The target was ribonuclease VapC from the Terrabacteria group.

Target sequence: MSKVLVDTSVVNRFSNDLVGIELEDAIEAGDVAVCAPVIYEVCVSARSAEHLAHLRRRFGALPQVRIHQATFDRALEVQEVLADRGQHRAVSLADLLIAAAAEAAGVPVVHYDADFDLIASVTGQDTAWVVPRGLID

Starting minibinder sequence: PASIAAFLLYIMYRDGDDEEEVEEFIDFYFGDEEFREYLKKFVKKHPNSKLSKVVKKVLEKHQ

Modelled complex:
């Protein structure tokens, strides 16, 4: 299994048996990476500073895909293309950054969020639904 | 919250983390009913693992 960048939508659904089964081998191999926007979104759920520090420590120990200024520049380029189609309001900054980071690193985004299909229609990058869309709605 | 905790528990399972650290982690999330149900499933799936022994201990402690 090659390395993948996991989106927050997958982390938030991991307790679903179908999602967990799909990721177990990649986790065992050390092939599941996160990035700062994913960590940020996970940490929004923290109930206290202590809880947040715990989440930061655990997620910070996973393989990381780095965010640079170039990542933001690419996200802005994709936003412009989406705006030409009237679609720029459909995607969040976090989704654009996660996609741009994965693109630069040459790894797929594993997700459960249709916004990545939209982004991939612009970039041609590899993205994958962790389980078929609609299966766990 | 239960899915985040489940994700982290599986990472700790892979890494063979320290028993005391695992116990603290589980206690932190133990108030969440969905997470407690996940723990019960985890024990059934991995009945003889080092981590499941700790999970069983915590589950029994709170009966």

All structures and binding outcomes described here were predicted by a computational model, not measured.

The first design carried F7P, and predicted affinity fell sharply. In the binder's first helix, F7 had rested against a hydrophobic patch formed by target V11, F14, I27, F59 and L62. With proline there, the model could not place the binder reliably. Proline both removes the aromatic ring and interrupts helical hydrogen bonding, and either effect could have contributed.

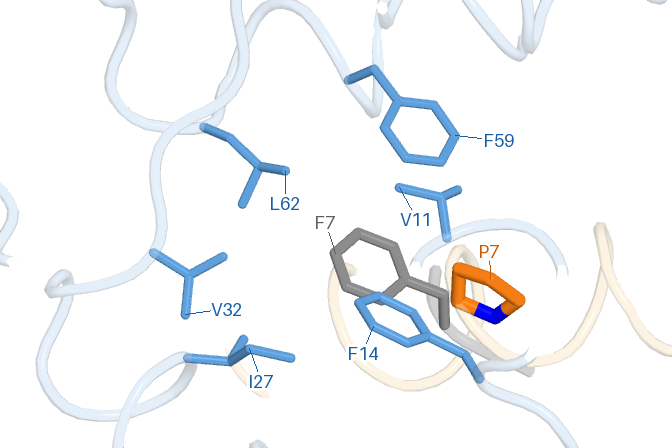
F7P is shown with target V11, F14, I27, F59 and L62, the old side chain in gray, the new in orange and target residues in blue. Dashes in these pictures mark polar contacts in a single prediction; the description keeps to bonds found in a majority of the models.

E21Q, in the second helix, left predicted binding about the same. The glutamate had formed salt bridges with target R57 and R58, whereas the neutral glutamine only grazed R58. Those ion pairs apparently added little, as is common where water competes for charged groups.

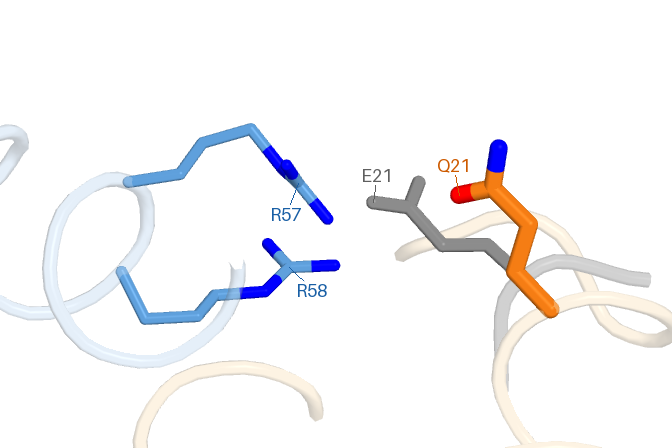
E21Q is shown beside target R57 and R58.

With D17A, predicted affinity again held steady. This aspartate in a binder loop had paired with target R58, and alanine made no lasting contact, which suggested that this salt bridge was also dispensable on its own.

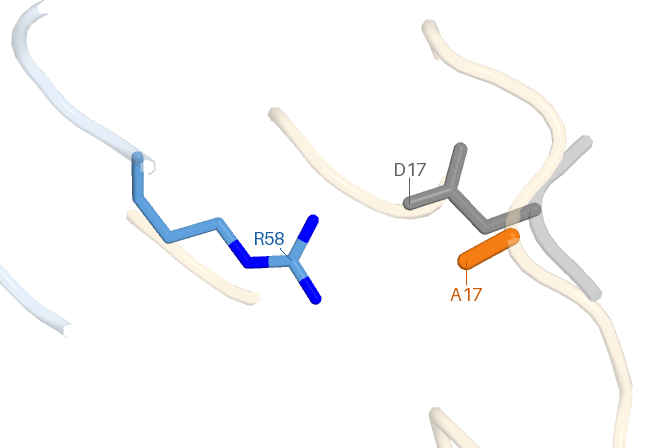
The binder's D17A substitution appears with target R58.

S3G made the design more likely to bind, by the model, and it became the running best. Near the start of the first helix, serine had lain against target N12 and R13 and hydrogen-bonded to S15 and the backbone of N12. Glycine only skimmed the target stretch from V11 to S15, so the contacts did not explain the gain. Possibly the absence of a side chain let the helix sit more comfortably against this segment.

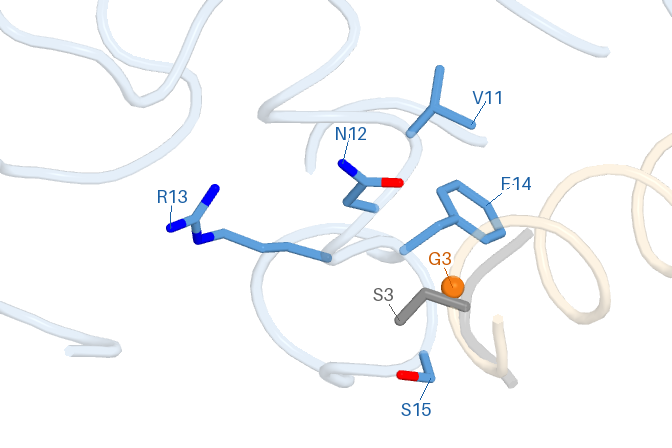
S3G is shown along target residues V11 to S15.

Adding F7W to the running best weakened predicted binding. Tryptophan kept the phenylalanine's hydrophobic partners and also reached target V6, L23 and V32, while binder R14 lost its packing against target I27. The larger ring may have been accommodated at the expense of the fit nearby, so that touching more of the target brought no benefit.

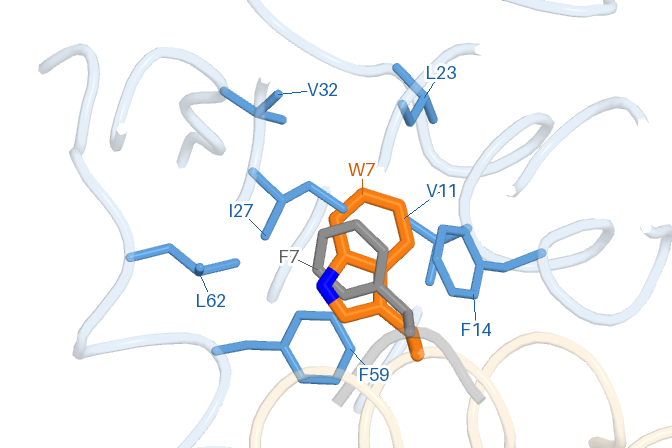
F7W is shown among target V11, F14, L23, I27, V32, F59 and L62.

Predicted affinity decreased with M12Y, in the first helix. Methionine and tyrosine both leaned on target R58, leaving no clear cause in the contacts. A flexible methionine may follow the long arginine side chain more easily than a rigid ring can.

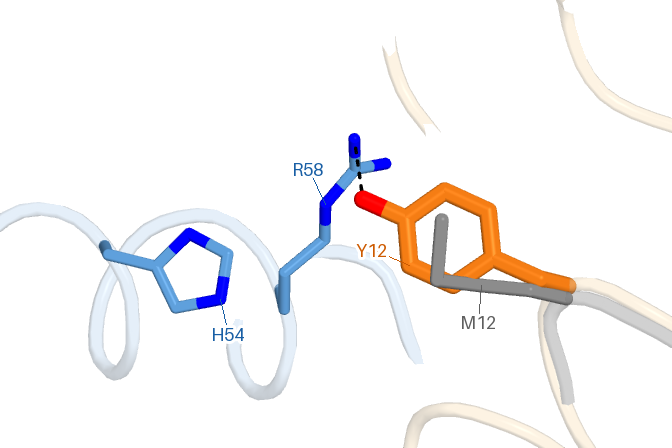
M12Y appears beside target H54 and R58.

F28I, in the second helix, made little difference to predicted binding. Phenylalanine had packed against target H51, which the shorter, branched isoleucine hardly reached, and binder E21 gained a salt bridge with target R58. Close contact between the rings did not seem essential.

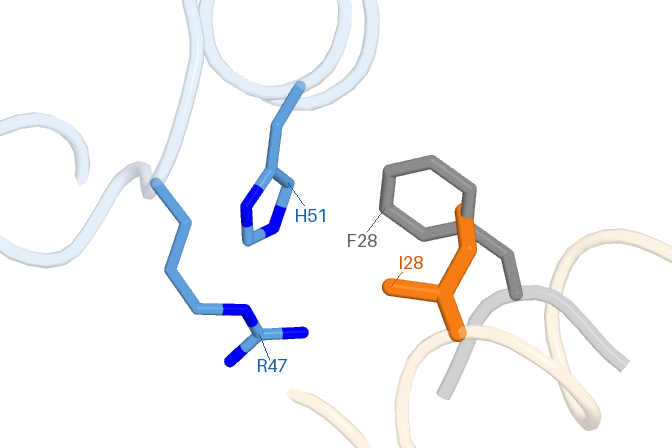
F28I is shown with target R47 and H51.

The F28Y design was about as likely to bind as the running best, by the model. Tyrosine preserved the contact with target H51 and added a hydrogen bond to it. Such a bond often merely replaces one with water, which may be why it brought no clear gain.

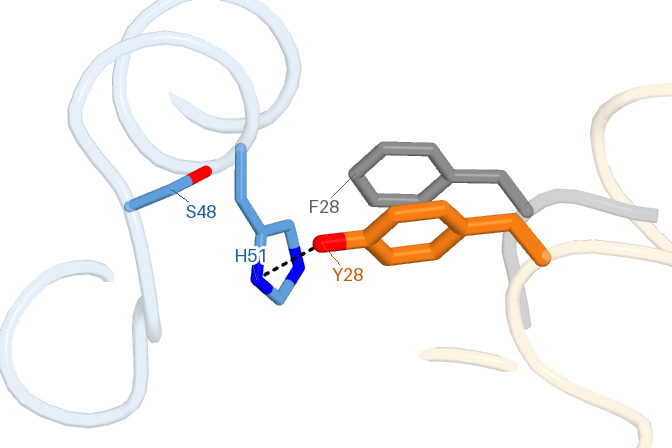
F28Y is shown with target S48 and H51.

With I4F, in the first helix, predicted affinity fell. Isoleucine had fitted against target V42 and F59. Phenylalanine kept V42 but exchanged F59 for target S45 and L55, and its backbone formed a hydrogen bond with that of target V11. New contacts elsewhere, including salt bridges from binder E21, did not compensate. The smaller, branched side chain probably matched this hydrophobic surface better.

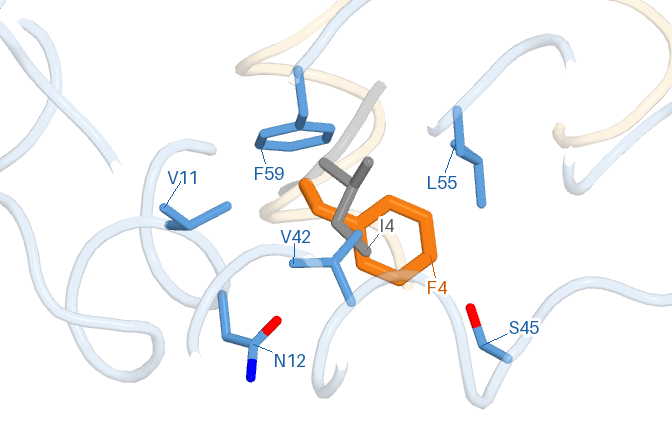
I4F appears among target V11, V42, S45, L55 and F59.

G3D made predicted binding much weaker. Where glycine had made only glancing contact, aspartate pressed against target N12 and R13 and hydrogen-bonded to S15 and the backbone of F14. Farther along the helix, however, binder A6 lost its packing with target F14, and binder Y10 lost its hold on target E28. Together with the serine result, this suggested that a side chain here disturbed the seating of the helix, with a further cost for drawing a charge out of water.

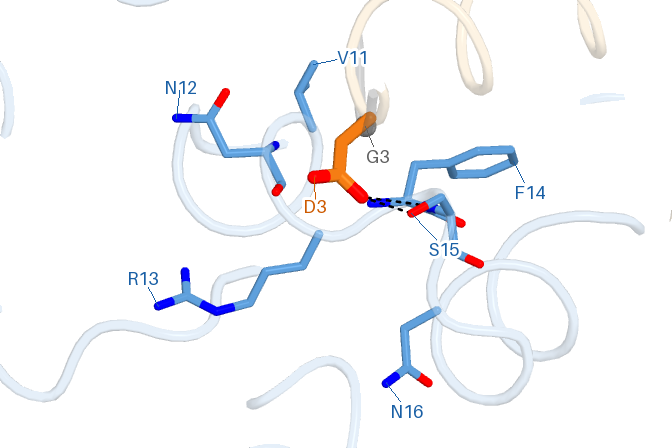
G3D is shown along target residues V11 to N16.

Y10F left predicted affinity essentially unchanged. The tyrosine, in the first helix, had lain across target F14, E24, I27 and E28 and hydrogen-bonded to E28. Phenylalanine retained the packing without that bond, while binder E21 paired with target R57 and R58. The hydroxyl appeared to be optional.

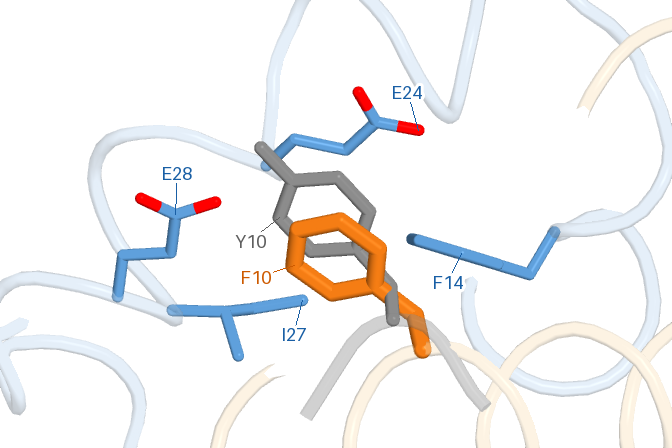
Y10F is shown with target F14, E24, I27 and E28.

Predicted binding was also similar with Y10N. Of the tyrosine's partners, the small, polar asparagine kept only target F14, implying that even the ring contributed little overall.

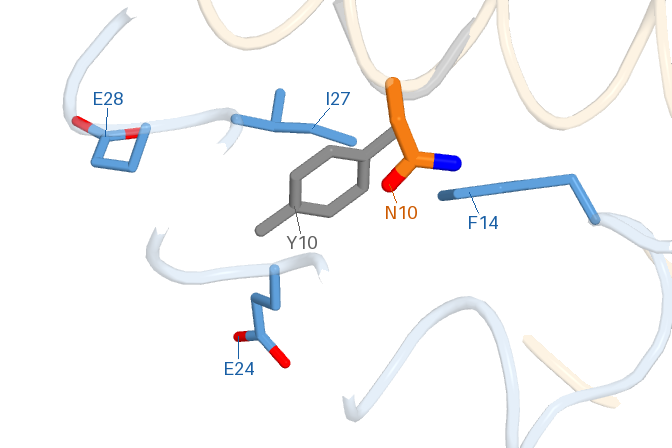
Y10N appears beside target F14, E24, I27 and E28.

With Y10E, predicted affinity neither rose nor fell appreciably. Glutamate likewise packed only against target F14, and binder E21 gained a salt bridge with target R58. Tolerance of a negative charge near target E24 and E28 suggested that position 10 had enough access to solvent to accept very different side chains.

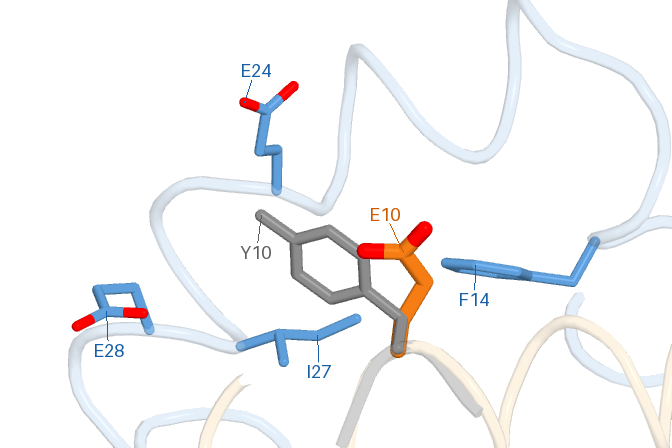
Y10E is drawn with target F14, E24, I27 and E28.

R14M made the design less likely to bind, by the model. At the end of the first helix, arginine had packed against target I27 and E28 and donated a hydrogen bond to the backbone of I27. Methionine, whose side chain has no such donor, kept only the contact with E28. The arginine may therefore have helped to fasten this end of the helix.

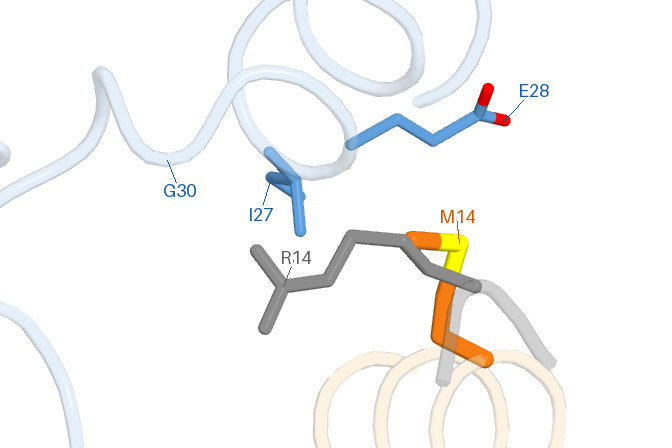
R14M is shown near target I27, E28 and G30.

F28L had no appreciable effect on predicted affinity. Leucine replaced the ring's packing against target H51 with light contact to R47 and H51, and binder E21 again paired with target R58. As with isoleucine, an aliphatic side chain seemed sufficient.

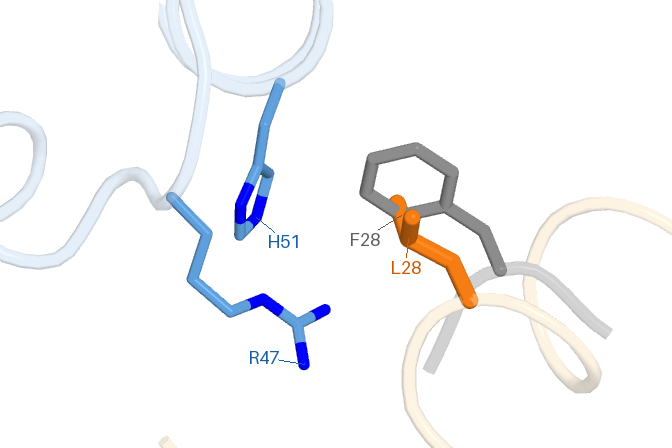
F28L appears with target R47 and H51.

Predicted affinity decreased steeply with F7K. The model found no dependable bound arrangement, so the lysine's contacts could not be assigned. Taking the phenylalanine's place would have put a charge among target V11, F14, I27, F59 and L62. Because lysine is well suited to helices, this result pointed to a need for hydrophobic contact at position 7, beyond an intact backbone.

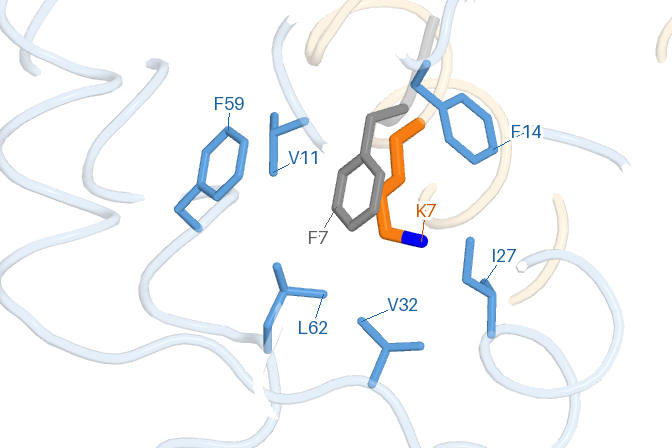
F7K is overlaid on the running best's pose, with target V11, F14, I27, V32, F59 and L62.

K45Y, in the third helix, gave weaker predicted binding. Lysine had formed a salt bridge with target E24, whereas tyrosine merely brushed target D17. A positive charge probably suited this acidic part of the target, although the particular bridge to E24 had given way to one with target D17 in the D17A design without evident cost.

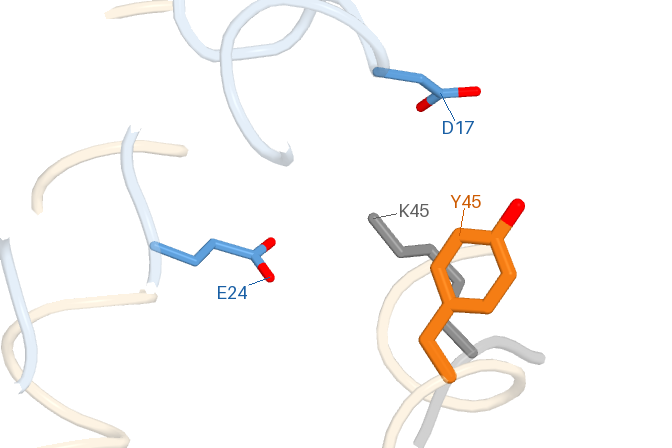
K45Y is shown with target D17 and E24.

Predicted affinity rose with K41R, one turn away in the same helix, and this design became the running best. Lysine had scarcely reached target D17. Arginine packed against it, formed a salt bridge with it and hydrogen-bonded to the backbone of target S15, while binder E21 regained its bridges to target R57 and R58. Since the charge was unchanged, the gain plausibly came from the reach of the flat guanidinium group, which can engage a carboxylate and a backbone carbonyl at once.

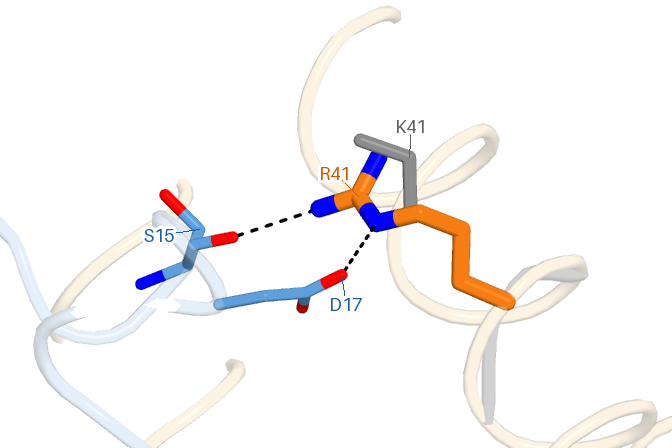
K41R is shown with target S15 and D17.

F28E, added to the design carrying S3G+K41R, lowered predicted affinity. Glutamate gave up the packing against target H51 and only grazed R47 and H51. Isoleucine and leucine had loosened the same contact without penalty, albeit before K41R, so lost packing alone was an unlikely cause. The carboxylate may have been partly shielded from water without gaining a salt bridge in return.

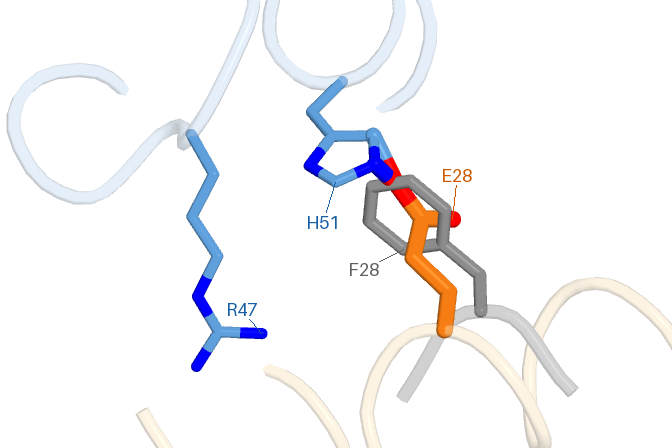
F28E is drawn beside target R47 and H51.

The best design overall carried S3G+K41R. Its predicted binding was much stronger than that of the starting design, and its interface was modelled with confidence.

Final sequence: PAGIAAFLLYIMYRDGDDEEEVEEFIDFYFGDEEFREYLKRFVKKHPNSKLSKVVKKVLEKHQ

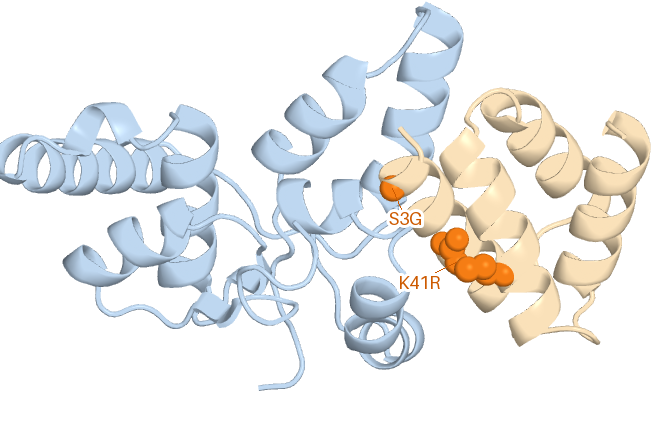
The whole complex is shown with the target in pale blue, the binder in pale orange and the S3G+K41R substitutions as orange spheres.

Taken together, the predictions favored a binder whose first helix presented well-fitted hydrophobic side chains: phenylalanine at position 7 against target V11, F14, I27, F59 and L62, and isoleucine at position 4 against target V42 and F59. Around this core they preferred glycine at position 3, methionine at 12 and arginine at 14, the last reaching the backbone of target I27. From the third helix they favored positive charges facing target D17 and E24, with arginine at 41 and lysine at 45.

Binder position 10 tolerated varied chemistry, position 28 accepted the uncharged replacements tried, and the acidic residues at 17 and 21 could each be neutralized with little predicted effect. The model most strongly disfavored proline or lysine at position 7 and aspartate at 3. It also disfavored bulkier aromatic side chains at 4, 7 and 12, glutamate at 28, and the uncharged replacements tried at 14 and 45.